# Fitting a minibinder to a flavodoxin-like fold protein

A phenylalanine on a surface helix, with isoleucine and valines further along and an arginine toward either end, marked the site on this bacterial flavodoxin-like fold domain-containing protein.

Target sequence: MNVLIVTAHPASHGFTHKIANRYKQEKEKQGDTVFLMDLYKKKYLQPFLCYEDIKKDCKPGISHKIIQDKILWADEIVFVFPVWWFGPPAILKNFLDQNFTSGFAYKYNKNGVRRELLEGRTARIFATADGSRFVYFLFSIAASVRWRVGVLGFCGIELKSLDLFAEMYKRKGEYTRERMLNRVAERARAHAPMKKLKKKSQATKTAARKRKSAGPK

Starting minibinder, 90 residues: MKVKKTELYPYVLNKDKKKLEVIGMFIFLDEETDEEIAVNSNITFKFEDDDVYLKVDPSYIEVDDEEDEKQVKKLIEEIAEEKVDEFKNL

Computed backbone of the complex, before any changes:
Amino acid sequence: MNVLIVTAHPASHGFTHKIANRYKQEKEKQGDTVFLMDLYKKKYLQPFLCYEDIKKDCKPGISHKIIQDKILWADEIVFVFPVWWFGPPAILKNFLDQNFTSGFAYKYNKNGVRRELLEGRTARIFATADGSRFVYFLFSIAASVRWRVGVLGFCGIELKSLDLFAEMYKRKGEYTRERMLNRVAERARAHAPMKKLKKKSQATKTAARKRKSAGPK
Amino acid sequence: MKVKKTELYPYVLNKDKKKLEVIGMFIFLDEETDEEIAVNSNITFKFEDDDVYLKVDPSYIEVDDEEDEKQVKKLIEEIAEEKVDEFKNL
């Protein structure tokens, strides 16, 4: 399996990179090939889109080919980033704007039917945040819809998991760094099939009906 | 540990793959500590003929203990299982 890990944190050391390295280590133990893409490295930097004349004002650089080749190479794409302003850092948003383009990630046929050009790929998200649990409670809802539907699903990529790690809730539910990294490793090892549910038995329905009809005194 | 509040919101129906994505928002009560534990989870249902498949993926879970995390996931599975008949007809 070819795994692309995309990190979006300006510091060269820190928990974002520890998450990425733990996921990489576990995937390599399984015999997978991992490429780690730090968006803050110069070769991946891309200017914001400009547009009175996109050909003149916003010319693509060498970074588009490098990045899009790795997206096509990947079977799984893992995003690791801090939550800034209820969303990804600007550099990660720009990564999506610049590289998940019409004709590459999706297209519309003449009939107006959307074609998903990255179908067959999967993704996981690990995001870190500093704020209160109420902020993350609301954010996780918005993030699930944004990433699963609006970004990844739009292009045919299945989001397998999204994990939000809160590090600064000091009074309750504080997660240790190692526990969070163990969860990252568990995600990397997980090939969990969906659980098959048991059918309700006829005997159970009969027993429940009999208890209702017996009634209290 | 018991569930105090449950909200389930279907948000994506993929008829071709027979999958339903649901956002679950839960408040659990730790009966020993009286502490509330907030959990958000993506829940995926797959409806294949007579069979139903389920996947629970917590996106936010505030639990310090690995055993409590397992218990929370099991409770969410049980709650989701109770909604199968309702969601099958969406």

That phenylalanine was the target's F137. The binder's first three strands covered its helix, while strand 4 made backbone hydrogen bonds to target L164, K195 and L197. All structures and outcomes here were predicted by computation, and none was tested by experiment. Each round altered the working design, meaning the best so far, and was compared with it.

## The strands facing target R148, L162 and R187

Round 1 introduced N42D/K46G, which was inferior by the score. On binder strand 3, N42 had rested against target R148, and K46 against target M194. The variant could not be placed reliably, so no new contacts were available to explain the decline.

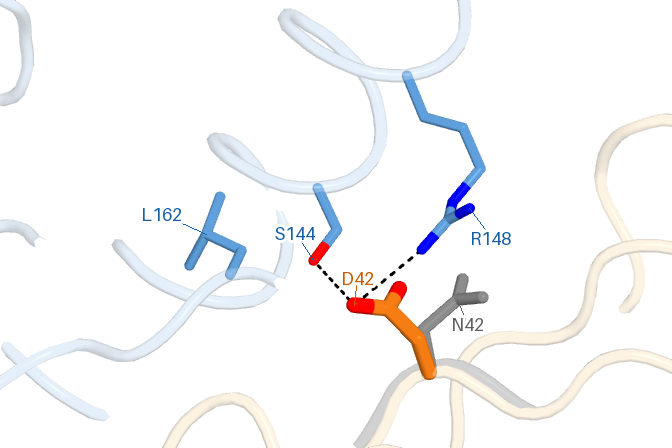
N42D near target S144, R148 and L162, with the old side chain gray, the new one orange and target residues blue. The close-ups each come from a single predicted structure, whose polar contacts are dashed; the text goes by what most predictions agree on, which may be fewer bonds.

In round 2, E21N/D50S/D57G proved far inferior. Binder E21 had lain against target R148, D50 had grazed K199, and D57 had formed a salt bridge with R187. Removing three acids near basic residues plausibly hurt, but the new complex was too uncertain to confirm this.

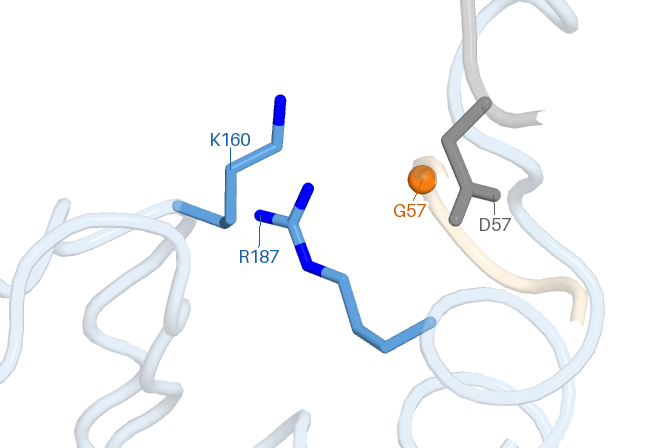
D57G beside target K160 and R187.

S59T/E62V, in round 3, scored about level and was not kept. Threonine still touched target L162 but lacked the serine's backbone hydrogen bond to L164. In the following loop, valine gave up a salt bridge to target R133. A new bridge between binder E81 and target K195 may have offset these losses.

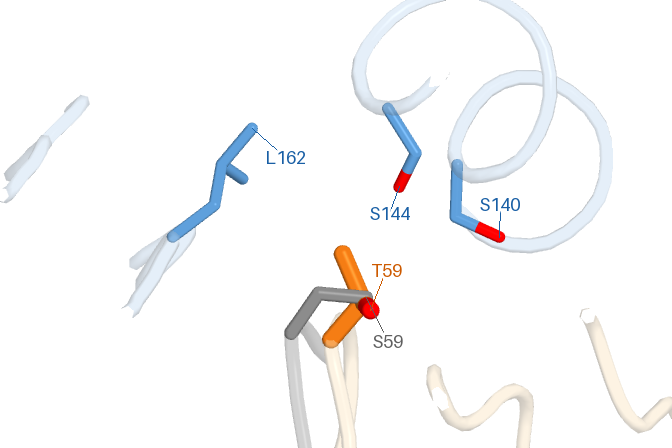
S59T among target S140, S144 and L162.

Round 4 paired N42E/D65E and gave an inferior design. Binder E42 gained a salt bridge to target R148 and a hydrogen bond to S144, while loop position 65 stayed peripheral. Elsewhere, binder V12 left target V149 and binder D64 left G173. Both acids tried at position 42 had thus accompanied a decline, though neither was tested alone.

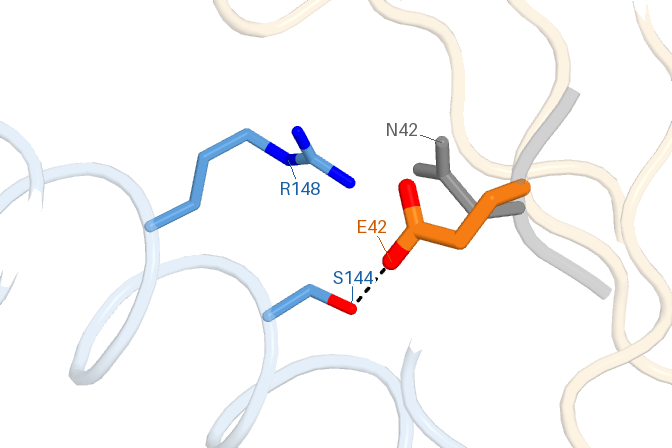
N42E with target S144 and R148.

The score hardly moved with K19Y/E21D in round 5. On strand 2, position 19 exchanged a salt bridge to target E158 for packing against R148, with which D21 also formed an ion pair. The binder shifted, gaining contact with target F137 and I141 while its Y11 lost V145 and R148. The trade apparently balanced out.

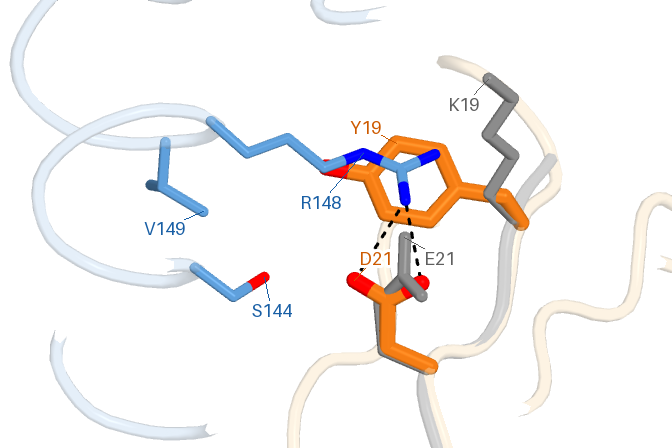
K19Y/E21D near target S144, R148 and V149, with the old binder overlaid on the new pose.

## Strand 4 and its neighbours

Round 6 combined T44M/K55V/E62T and was inferior, leaving the starting sequence as the working design. Methionine made less contact with target M194 than threonine had, valine lost the lysine's hydrogen bond to the target K160 backbone, and T62 replaced the salt bridge to R133 with a backbone hydrogen bond. New salt bridges elsewhere evidently did not compensate, and no single change could be blamed.

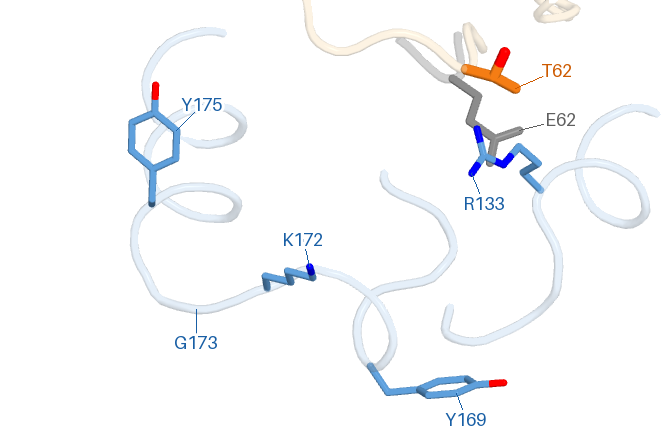
E62T with target R133, Y169 and Y175.

T6S/S59I, in round 7, was superior by the score and became the working design. Binder position 6 had no lasting target contact in either form. I59 retained the contact with target L162 and the backbone bond to L164, and also reached S140, while binder Y60 gained target A166. Isoleucine offers more nonpolar surface than serine or threonine and may have filled this space better, although its effect was not isolated.

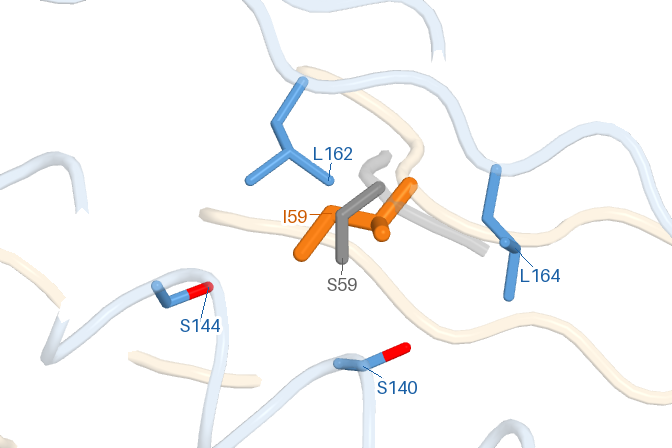
S59I among target S140, S144, L162 and L164.

Round 8 added S41A/P58I, a superior pair that was carried forward. Binder position 41 stayed clear of the target, and position 58 kept its backbone hydrogen bond to R187. The gains lay elsewhere: binder I23 met target S144, A38 met F137, and E36 formed a salt bridge with R133. The benefit may have been indirect, since isoleucine generally suits a strand better than proline does.

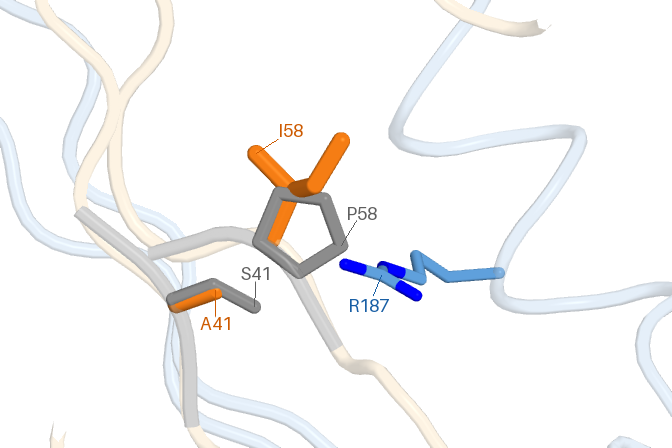
S41A/P58I with target R187.

## The flanks at target R148 and M194 to L197

With Y11A/E21Y, round 9 was far inferior to the working design. On strand 1, Y11 had covered target S144, R148 and V149 and hydrogen-bonded to R148, whereas alanine merely brushed V145. Y21 maintained its position's contact with R148. Losing the ring and hydroxyl at position 11 seemed the likelier cause.

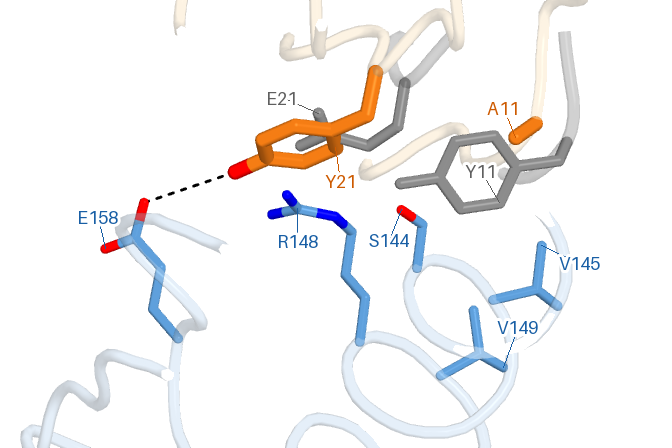
Y11A/E21Y near target S144, V145, R148 and V149.

Round 10 tried K46Y/Y53R, with an inferior result. Binder Y46 still lay against target M194, but R53 only skimmed M194 and K196, where the tyrosine had packed. Binder T44 and K55 lost M194 too. A positive side chain may have suited this lysine-rich loop less well than an aromatic ring.

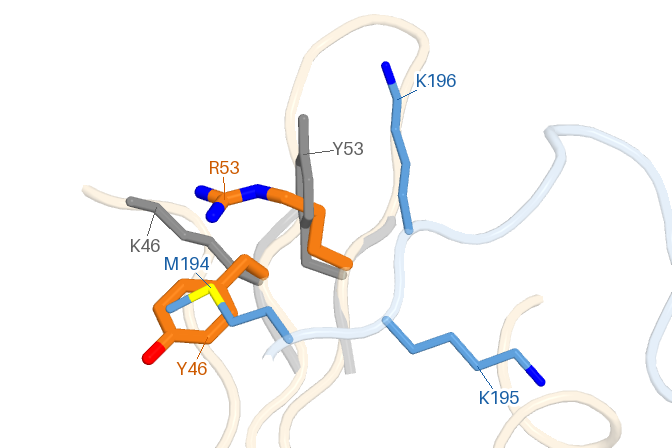
K46Y/Y53R beside target M194, K195 and K196.

V52T/V72I left the score essentially unchanged in round 11 and was set aside. Threonine, similar in shape to valine, preserved both packing and backbone pairing with target L197. Position 72, on the binder's helix, made no persistent target contact before or after.

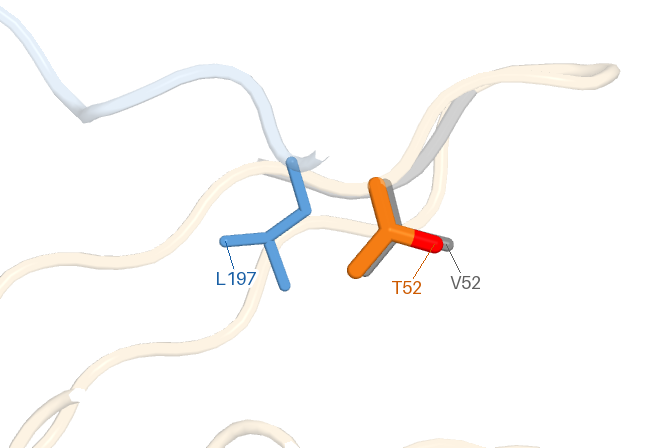
V52T next to target L197.

In round 12, I23T/I27W/D51Q came out far inferior. On strand 2, T23 nearly lost the isoleucine's contact with target S144, although W27 now leaned on F137. On strand 4, Q51 exchanged a salt bridge to target K196 for a hydrogen bond. Lost packing, lost charge or the tryptophan's bulk could each have contributed.

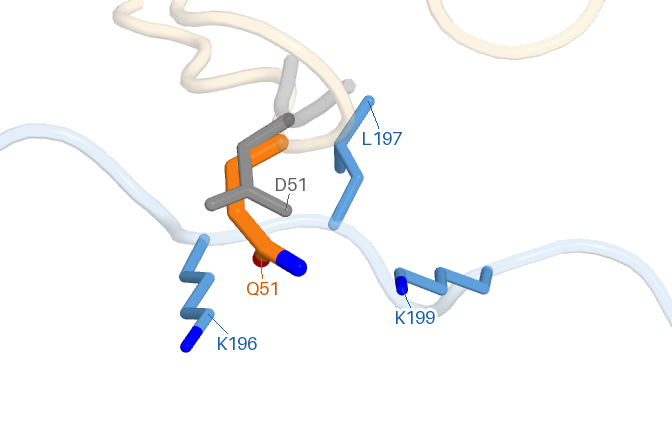
D51Q with target K196, L197 and K199.

Round 13, V52L/D65L, roughly tied with the working design and was not adopted. Binder L52 held the same contacts with target L197, and L65 remained at the margin. Since valine, threonine and leucine all served at position 52, its backbone bond probably mattered more than the exact side chain.

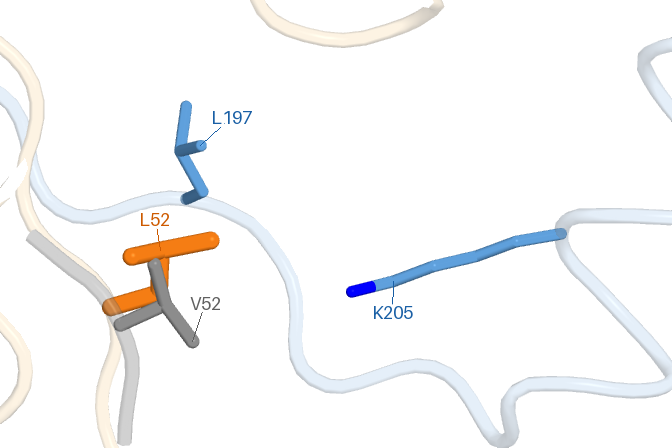
V52L near target L197 and K205.

## Around target R133 to S140

Y60L/E81I, in round 14, was inferior by the score. Binder Y60 had spanned target Y136, L164 and A166, but leucine reached only Y136. I81 kept the binder helix against target L197, while binder N40 lost its hydrogen bond to the Y136 backbone. The shorter reach at position 60 offered one explanation, and the missing acid at 81 another.

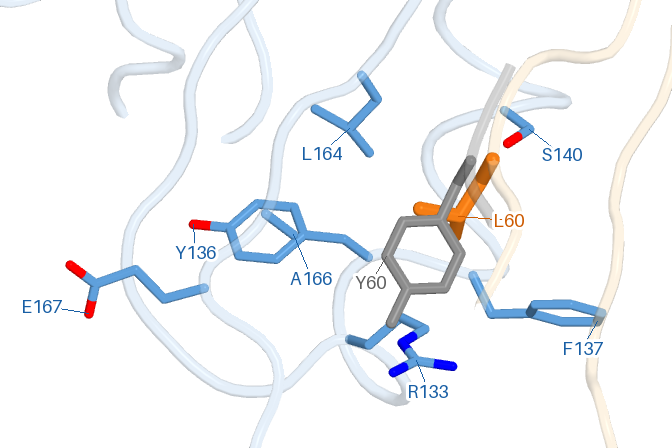
Y60L among target Y136, F137, L164 and A166.

Round 15 brought together Y11A/E36K/E69D, and the result was far inferior. Alanine again gave up the tyrosine's contacts around target R148, K36 lost hold of R133, and the shorter D69 no longer bridged to R179 and R183. The binder shifted, bringing its D16 near the like-charged target E119. Both large declines involving Y11A suggested that the tyrosine mattered, though other changes accompanied it each time.

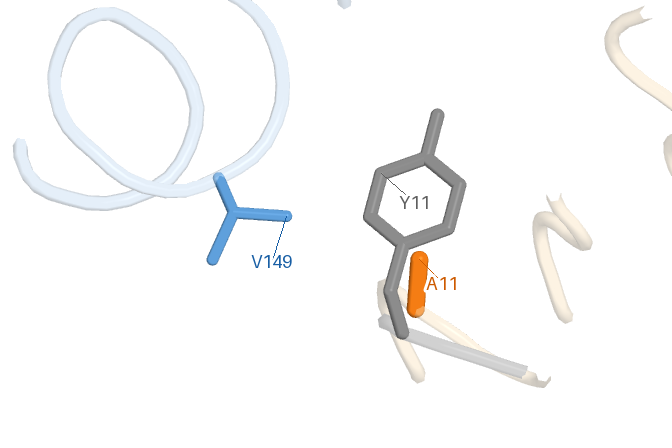
Y11A near target V149, with the old binder overlaid on the new pose.

In round 16, A38L/N40S/D57S was superior and was kept. On strand 3, leucine added target F134 to the R133 and F137 contacts that alanine had made. S40 lost the bond to the target Y136 backbone but still touched F137 and hydrogen-bonded to S140. S57 held target R187 through a hydrogen bond instead of a salt bridge, and binder E21 and E81 gained bridges to target R148 and K195, respectively. Fuller coverage of the phenylalanines was a plausible benefit, but the three changes were not separated.

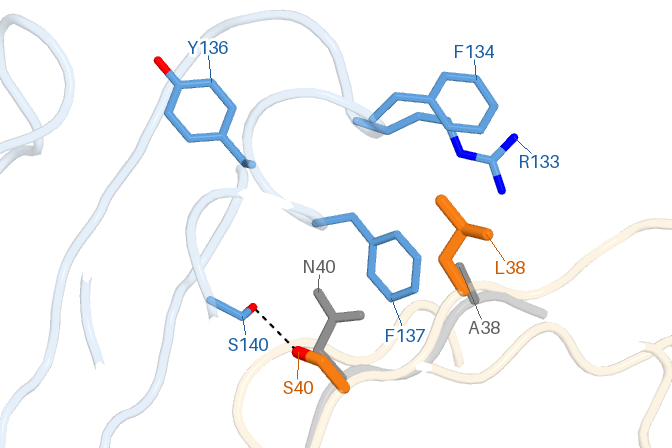
A38L/N40S with target R133, F134, Y136, F137 and S140.

## The whole interface

The best design carried T6S/A38L/N40S/S41A/D57S/P58I/S59I. It was far superior to the start by the score, and its interface was predicted with confidence.

Final sequence: MKVKKSELYPYVLNKDKKKLEVIGMFIFLDEETDEEILVSANITFKFEDDDVYLKVSIIYIEVDDEEDEKQVKKLIEEIAEEKVDEFKNL

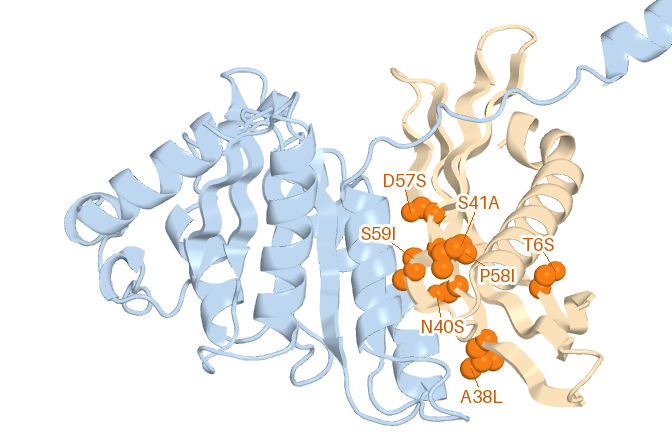
The final complex, with the target pale blue, the binder pale orange and side chains that differ from the start as orange spheres.

The predictions favored a binder that covered the target's helix with substantial side chains: tyrosine at 11 against R148 and V149, isoleucine at 23 against I141 and S144, and leucine at 38 against F134 and F137. They also favored backbone pairing along strand 4, with isoleucine at 59 and tyrosines at 53 and 60. Small hydrogen-bonding residues sufficed at binder positions 40 and 57, acids at 21, 51, 69 and 81 complemented basic target residues, and position 52 tolerated variation.

The changes to avoid, all inferred from combinations, were replacing those tyrosines, making binder position 23 polar, placing an acid at 42, and removing several acids at once from the surface facing the target's arginines and lysines.